User: What surface of nitrile hydratase does this minibinder cover?

Target: MSGHDHDHNHPHAEVGGEGPPGYYDIMETAVRELLIERGLLSAAEIRRQIEVLDSRTPALGAKVVARAWVDPAFKARLLADGWAACGELGITSYDETAMIVLENTPQVHNLIVCTLCSCYPRPLLGLPPDWYKLKPYRARAVSEPRKVLAEFGTVIPDDVEIRVSDSTAFVRFLVLPQRPAGTEGLSEDELAALVTRDAMIGVVPATPIGGPVP

Starting binder: RRDYRDHPVYRRARRALERFIDRYDMRDLRLALLFMLYPLRRHRGDDDGPNPDDVRDDFAEIFFELRPVYADRNDRRRLREFFRAFYDLIR

Modelled complex:
């Protein structure tokens, strides 16, 4: 009874939101209806997958990072086996890839890229940002990482090594940023709020207390 | 919504996919079929229509993400053929 009868008027493009369906709206509907009609997928399976994809946001990665900042034993497990440690927090991959967590230190700054496409740990971070998928980032992160980082506002001193890790079909990487100074009194939830998607890609640090501090 | 079934795009997509399903038994590859909808949903609502190269790149990305799940050589071959054949649909 619910769901399939929302459309009780003839929609127009300019009023109240979405206009008429576009080319890919029509194609998606054709593909989805055929797969359901042929019994290859059910409507429930499709809805469940959409909910799973929608539930995957950078907040999940931020939770993992915050736990690693307050719990040295968890951090050790996370660095040893990324997905197994995420599982302790109820966060599971939906693929068979390995996840390698890359710890930032005062001597090493990590940056992730996928030169072939846009692989990164989507079950933990949600959809990649558009710039991550584009050729300029994918090429320049490897060839001139200090310049790329500077364009994000991140200045890495010359005596700090920048390590660029290039994802493969079988491996995903997550950057574990350094815990910002002055956060000793914050709860785990407050710490998670300092961790952005971009920090876990490695293009910025975790957000400092009181706003941006270079 | 009901107008979709008479639309040439709807009919073309159905015909191409039906022909592919008849040629390749995809029941064992349900995860690939489930993720096939993602690139189409990503470009929903574009008024001018997306660049087909962007949709093709999204399919290639899905192929790379699914390779570990489909370790059997015959499954990977069918998956590769599926994406190649479906590529012509989006041109």
């Amino acid at each position: 009874m619910s769901g399939h009868d929302h459309d009780h008027n003839h929609p127009h493009a300019e009023v109240g939101g979405e206009g008429p369906p576009g080319y890919y709206d029509i194609m998606e509907t054709a593909v989805r209806e055929l797969l359901i009609e042929r019994g290859l997928l059910s409507a429930a399976e499709i809805r469940r997958q959409i909910e799973v994809l929608d539930s995957r946001t950078p907040a999940l990665g931020a939770k993992v990072v915050a736990r690693a900042w307050v719990d040295p034993a968890f951090k050790a497990r996370l660095l040893a086996d990324g997905w197994a440690a995420c599982g302790e927090l109820g966060i599971t991959s939906y693929d068979e890839t390995a996840m390698i967590v890359l710890e930032n230190t005062p001597q090493v700054h990590n940056l992730i890229v996928c030169t072939l496409c846009s692989c990164y740990p989507r079950p933990l971070l949600g959809l990649p940002p558009d710039w991550y998928k584009l050729k300029p980032y994918r090429a320049r992160a490897v060839s001139e990482p200090r310049k790329v980082l500077a364009e994000f506002g991140t200045v890495i001193p010359d005596d700090v090594e920048i390590r660029v890790s290039d994802s493969t079909a079988f491996v995903r990487f997550l950057v574990l940023p350094q815990r910002p100074a002055g956060t000793e009194g914050l709860s785990e939830d407050e710490l998670a709020a300092l961790v952005t998607r971009d920090a876990m890609i490695g293009v910025v640090p975790a957000t400092p207390i009181g706003g941006p501090v270079p | 919504r009901r107008d979709y079934r008479d639309h040439p795009v709807y009919r073309r997509a159905r015909r191409a996919l039906e022909r592919f399903i008849d040629r390749y038994d995809m029941r064992d590859l349900r995860l690939a079929l489930l993720f096939m909808l993602y690139p189409l949903r990503r470009h929903r609502g574009d008024d001018d229509g997306p660049n087909p190269d962007d949709v093709r790149d999204d399919f290639a990305e899905i192929f790379f993400e699914l390779r570990p799940v489909y370790a059997d050589r015959n499954d990977r071959r069918r998956l590769r053929e599926f994406f190649r054949a479906f590529y012509d649909l989006i041109r």

Advisor: It lies along the target helix running from Tyr23 to Arg38, covering nonpolar side chains such as Met27, Val31 and Leu34. It also reaches the target's Ile46 and Ile50 on the next helix, and a more polar area around Ser118 and Arg122. All structures and effects on binding here are computed, and none has been tested experimentally.

Replacements are always in the binder. Each mutant is compared with the reference, the best design so far.

User: What does Tyr4Phe + Leu40Ile do? Tyr4 rests on the target's Pro21, Ile26 and Thr29, and binder Leu40 on its Tyr24, Met27 and Glu28.

Advisor: The pair is predicted to be tolerated, with no gain, so the reference stays. Both new side chains keep those partners, suggesting that similar hydrophobic shapes suffice and the tyrosine hydroxyl matters little.

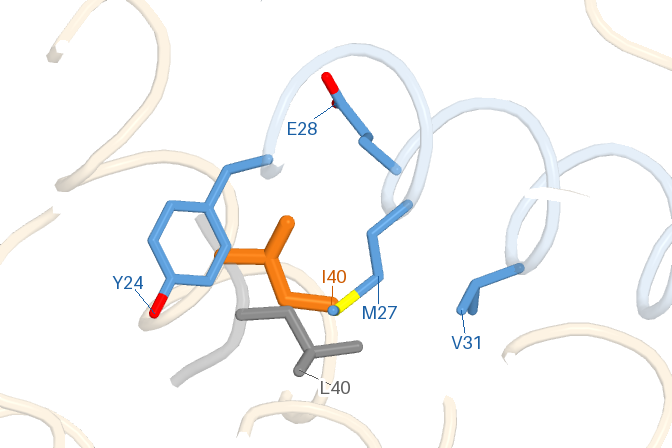
Leu40Ile beside target Tyr24, Met27, Glu28 and Val31, with the old side chain gray, the new one orange and target residues blue. Only one of the repeated predictions is pictured each time, with dashes for its possible hydrogen bonds; the text follows the consensus of the predictions, so the two can differ.

User: And Pro68Phe, in the binder's third helix? The proline touches target Glu96 and Phe170.

Advisor: It ranks about level and is not kept. The ring still meets target Phe170 and exchanges Glu96 for Ala169, apparently an even trade.

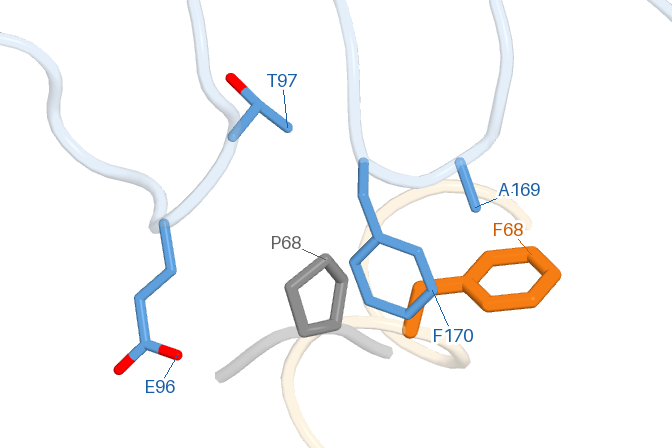
Pro68Phe near target Glu96, Ala169 and Phe170.

User: What about Ala13Glu + Leu40His + Arg41Glu + Val69Glu? Ala13 grazes target Met27 and Ala30, and Val69 grazes Asp95 and Glu96. Binder Leu40 sits against target Tyr24, Met27 and Glu28, while Arg41 touches Ile50 and pairs with Glu28, close to Arg32.

Advisor: This mutant underperforms in silico and is dropped. It has no reliable modeled placement, so its contacts are unknown. Acids near the target's Glu28 and Glu96, or polar groups against its Met27, could be responsible, but no replacement can be singled out.

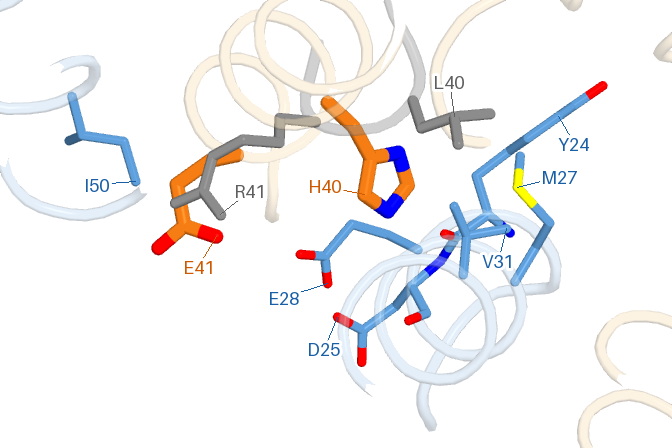
Leu40His and Arg41Glu, with target Tyr24, Met27, Glu28 and Ile50.

User: Binder Arg44 lies against target Asp25 and Glu28, forming a salt bridge with Asp25. How does Arg44Asn fare?

Advisor: Predicted binding is essentially unchanged, and the reference stands. Asparagine hydrogen-bonds to target Asp25 instead, so the positive charge seems dispensable.

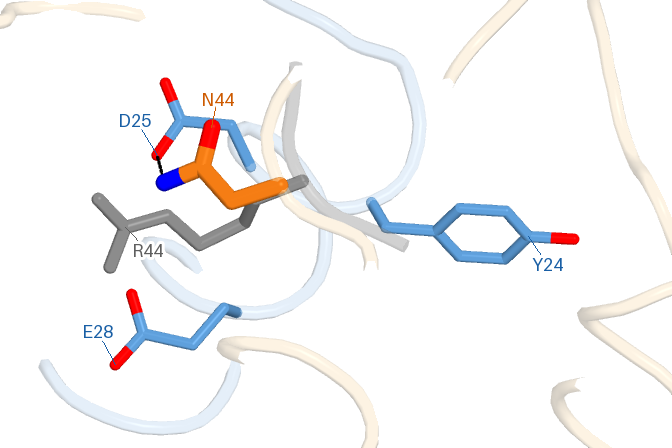
Arg44Asn beside target Tyr24, Asp25 and Glu28.

User: What happens with His7Tyr + Val9Lys? Both original residues touch target Ile26, and Val9 also meets Tyr23.

Advisor: The pair is expected to reduce affinity and is set aside. The prediction yields no trustworthy arrangement of the complex. A charged lysine may suit this nonpolar patch poorly, though the tyrosine could also contribute.

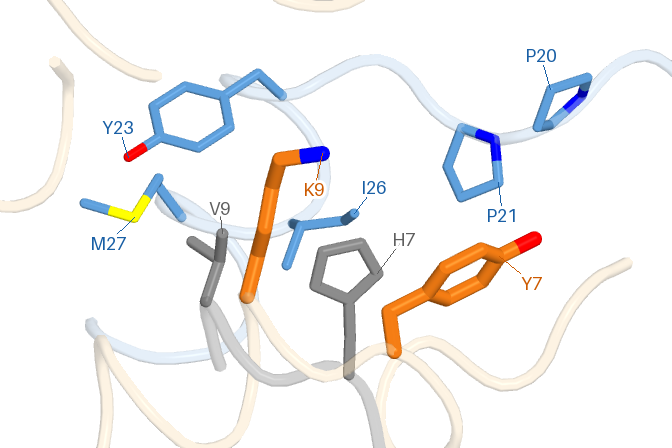
His7Tyr and Val9Lys, with target Tyr23, Ile26 and Met27.

User: And Glu18Val + Arg30Lys? Glu18 touches target Leu34 and pairs with Arg38. Arg30 touches target Leu41, pairs with Glu45 and hydrogen-bonds to the target's Leu40 backbone.

Advisor: The ranking hardly moves, so neither is adopted. Valine touches the same residues without the salt bridge, while lysine keeps its bridge to target Glu45 but loses the backbone bond. Neither lost interaction appears essential.

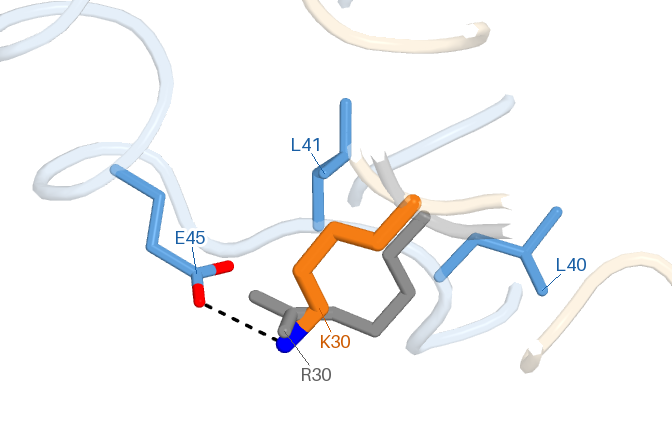
Arg30Lys near target Leu40, Leu41 and Glu45.

User: How about Glu61Asp + Val69Arg, in the third helix? Glu61 hydrogen-bonds to target Ser118, and Val69 only brushes Asp95 and Glu96.

Advisor: Together they are predicted to boost binding, and this mutant becomes the reference. Asp61 retains the bond to target Ser118 and adds salt bridges to Arg122 and Lys133. Arg69 lies against target Asp95 and Glu96 and hydrogen-bonds to the Tyr94 backbone. Both now face opposite charges, a plausible explanation, although their shares cannot be separated.

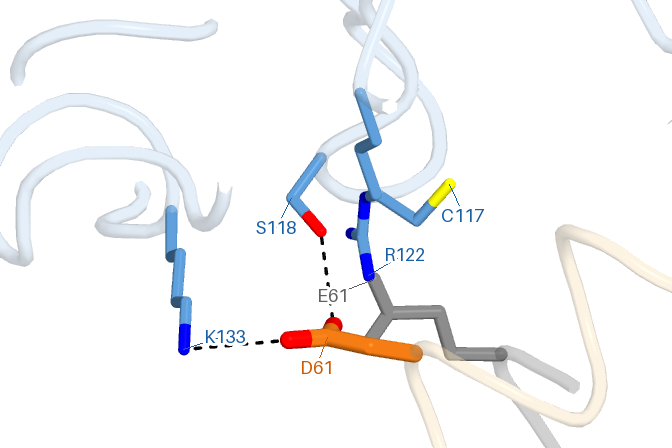
Glu61Asp among target Cys117, Ser118, Arg122 and Lys133.

User: What of Glu18Asp + Met26Phe + Leu33Phe + Leu40Ser? Glu18 meets target Leu34 and Arg38, Met26 meets target Leu40, and Leu33 meets target Leu35 and Leu40. The binder's own Leu40 covers Tyr24, Met27, Glu28 and Val31 of the target.

Advisor: The combination ranks lower and is discarded. The binder shifts position. Asp18 keeps its salt bridge and both phenylalanines reach target Leu35, but Ser40 scarcely reaches Tyr24 and Glu28. Lost hydrophobic packing there is a reasonable suspect, given that isoleucine is tolerated, but the other replacements may matter too.

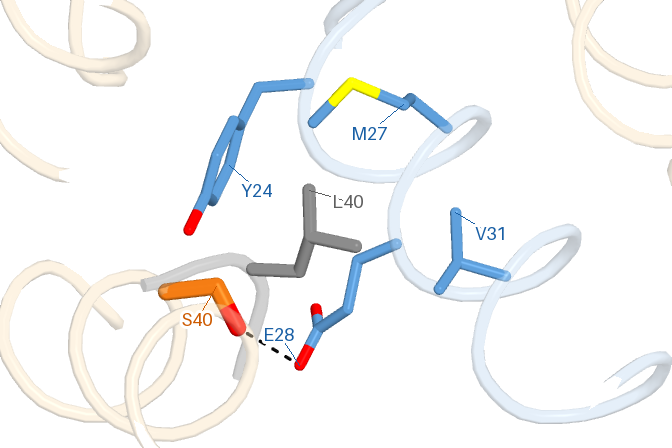
Leu40Ser facing target Tyr24, Met27, Glu28 and Val31.

User: And Arg42Thr + Gly45Arg + Asp54Ser + Asp57Asn? Arg42 touches target Leu127, the Gly45 backbone hydrogen-bonds to target Asp25, and neither binder aspartate has a lasting contact.

Advisor: This set is expected to enhance affinity, and all four enter the reference. Thr42 still touches target Leu127, while Arg45 finds no stable partner. Ser54 hydrogen-bonds to target Asp130 and Lys133, and Asn57 rests on Cys117 and Lys133, bonding to the latter's backbone. Neutral polar groups may fit beside target Asp130 better than acids, though the gain belongs to the whole set.

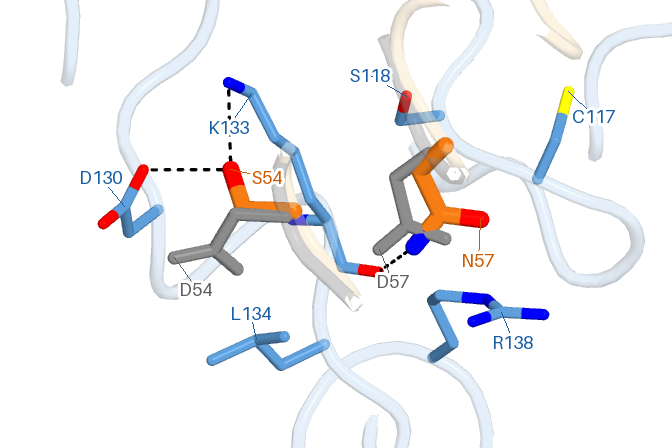
Asp54Ser and Asp57Asn near target Cys117, Asp130 and Lys133, with the old binder overlaid on the new pose.

User: Binder Glu65 pairs with target Arg122 but sits near the like-charged Asp95. What does Glu65Asp do?

Advisor: It is predicted to be neutral and is left out. The shorter acid pairs with target Arg172 instead and remains near Asp95, so the electrostatic balance is probably similar.

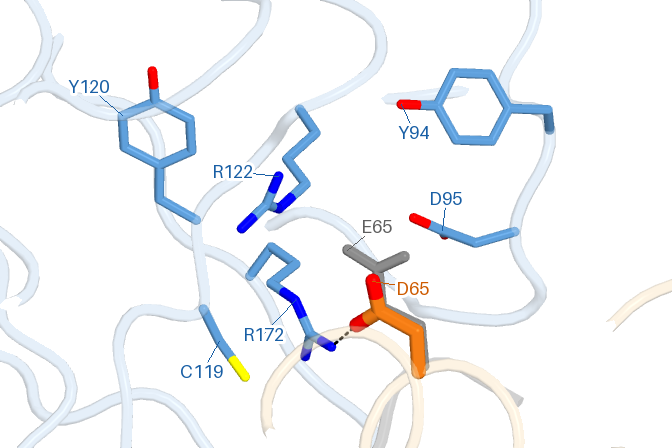
Glu65Asp with target Asp95, Arg122 and Arg172.

User: And Asn57Trp? The asparagine touches target Cys117 and Lys133 and bonds to the Lys133 backbone.

Advisor: The two rank about equally, so asparagine stays. Tryptophan keeps both neighbors, reaches target Arg138 and bonds through its backbone to Ser118. However, the Lys133 bond goes, as do binder Asp61's bonds to Ser118, perhaps offsetting the added packing.

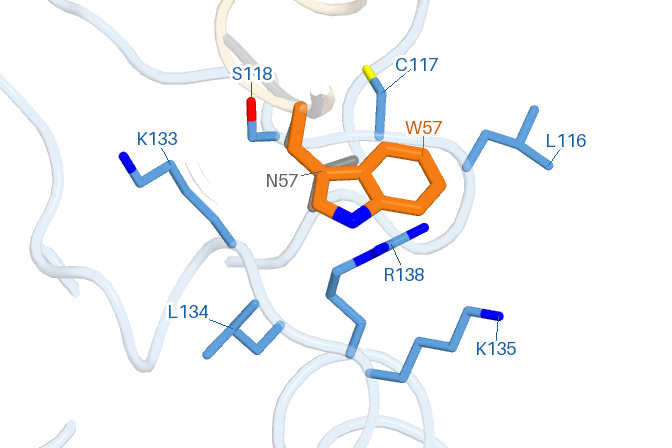
Asn57Trp near target Cys117, Ser118, Lys133 and Arg138.

User: What about Pro50Tyr? In the reference, this loop proline has no consistent contact with the target.

Advisor: It makes no appreciable difference in silico and is not retained. Tyrosine reaches target Tyr24, while binder Arg44 loses contact with Asp25. An extra aromatic contact need not improve a design.

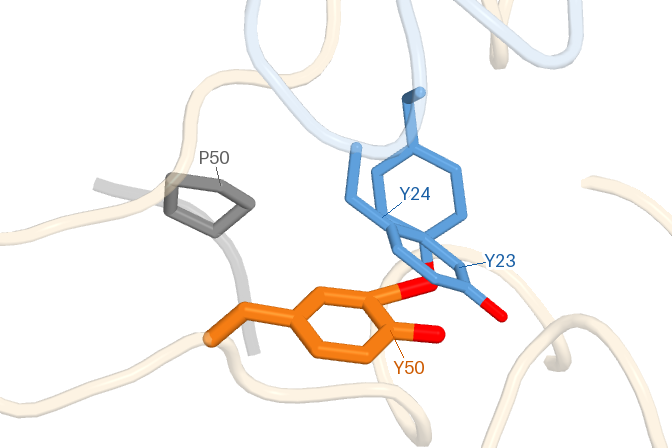
Pro50Tyr beside target Tyr23 and Tyr24, with the old binder overlaid on the new pose.

User: How does Arg44Gly fare? The arginine now just leans on target Asp25.

Advisor: It outperforms the reference in silico and takes its place. Glycine hardly meets target Tyr24 and Asp25, but elsewhere binder Asn57 gains hydrogen bonds to Ser118 and the Cys117 backbone. Removing the side chain may let the binder settle differently, in a way asparagine earlier does not, though the local contacts don't explain the gain.

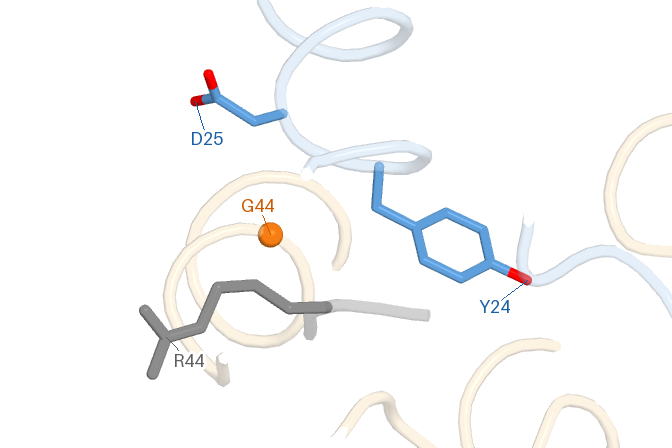
Arg44Gly near target Tyr24 and Asp25, with the old binder overlaid on the new pose.

User: And Leu34Phe? This leucine, in the binder's second helix, nestles against target Leu41, Ile46 and Gln49.

Advisor: It is predicted to diminish binding, so leucine remains. The ring keeps those partners and adds target Glu45, but binder Asn57 loses its bonds to Cys117 and Ser118. The extra bulk may disturb how the binder sits.

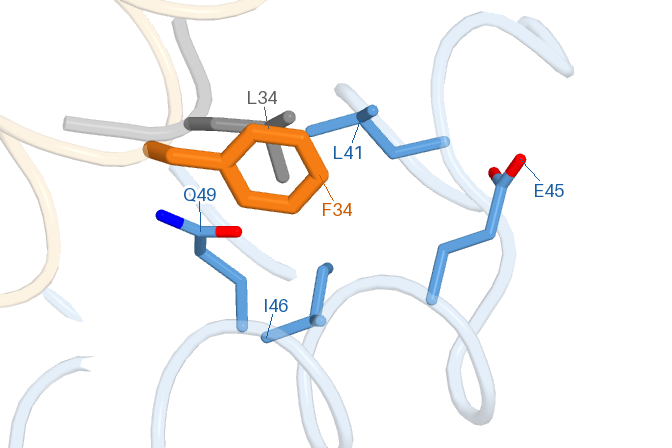
Leu34Phe among target Leu41, Glu45, Ile46 and Gln49.

User: What does Arg41Lys do? At this stage, the arginine's only partner is target Ile50.

Advisor: The replacement is predicted to be advantageous and joins the reference. Lysine touches the same residue and carries the same charge, so the contacts leave the improvement unexplained.

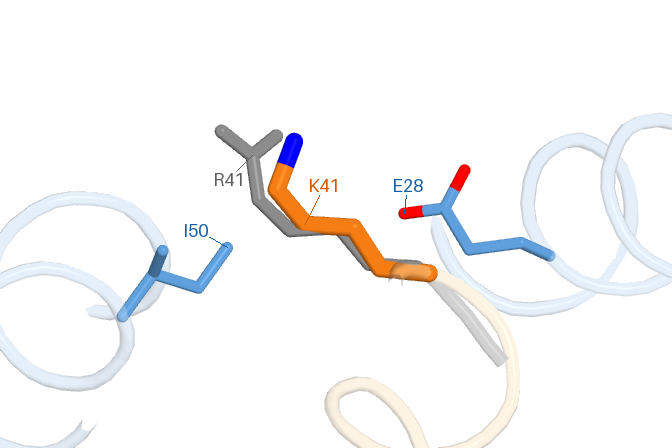
Arg41Lys near target Glu28 and Ile50.

User: With Lys41 in place, what about Leu34Phe? The binder's leucine still meets target Leu41, Ile46 and Gln49.

Advisor: Here it is predicted to be severely damaging and is rejected. The ring keeps target Ile46 and Gln49 but leaves Leu41 for Ile50 and Leu53, and binder Asn57 again loses its bond to the Cys117 backbone. Both results suggest that leucine's size or shape suits this site better.

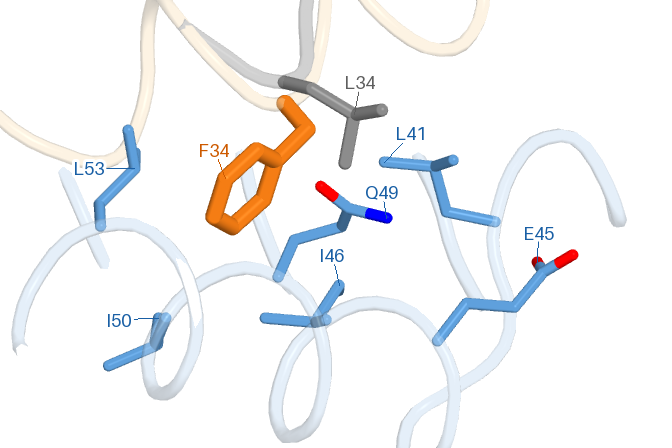
Leu34Phe with target Leu41, Ile46, Gln49, Ile50 and Leu53.

User: Which design comes out best overall?

Advisor: The one carrying Arg41Lys + Arg42Thr + Arg44Gly + Gly45Arg + Asp54Ser + Asp57Asn + Glu61Asp + Val69Arg. It ranks far higher than the starting binder, and its interface is predicted with confidence.

Final binder: RRDYRDHPVYRRARRALERFIDRYDMRDLRLALLFMLYPLKTHGRDDDGPNPDSVRNDFADIFFELRPRYADRNDRRRLREFFRAFYDLIR

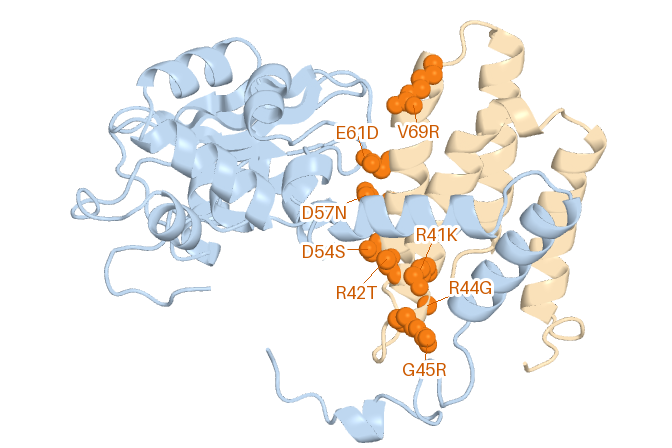
The whole final complex, with the target pale blue, the binder pale orange and side chains that differ from the start as orange spheres.

User: So what does this target want from a binder?

Advisor: The predictions favor a hydrophobic center: binder Val9 against target Tyr23 and Ile26, leucine or isoleucine at binder position 40 over target Tyr24 and Met27, and leucine at position 34 against target Ile46. Binder Leu17, Met36 and Leu37 cover target Val31, though no mutant tests them.

Along the binder's third helix, they favor matched polar groups: serine at 54 for target Asp130 and Lys133, asparagine or tryptophan at 57 by Cys117, aspartate at 61 for Arg122, and arginine at 69 for Glu96. Lysine at binder position 41 and glycine at 44 are also preferred, for less clear reasons.

The clearest thing to avoid is phenylalanine at binder position 34. Polar residues at 40, lysine at 9 and acids facing the target's acidic patches also look unfavorable, although that evidence comes only from combined replacements.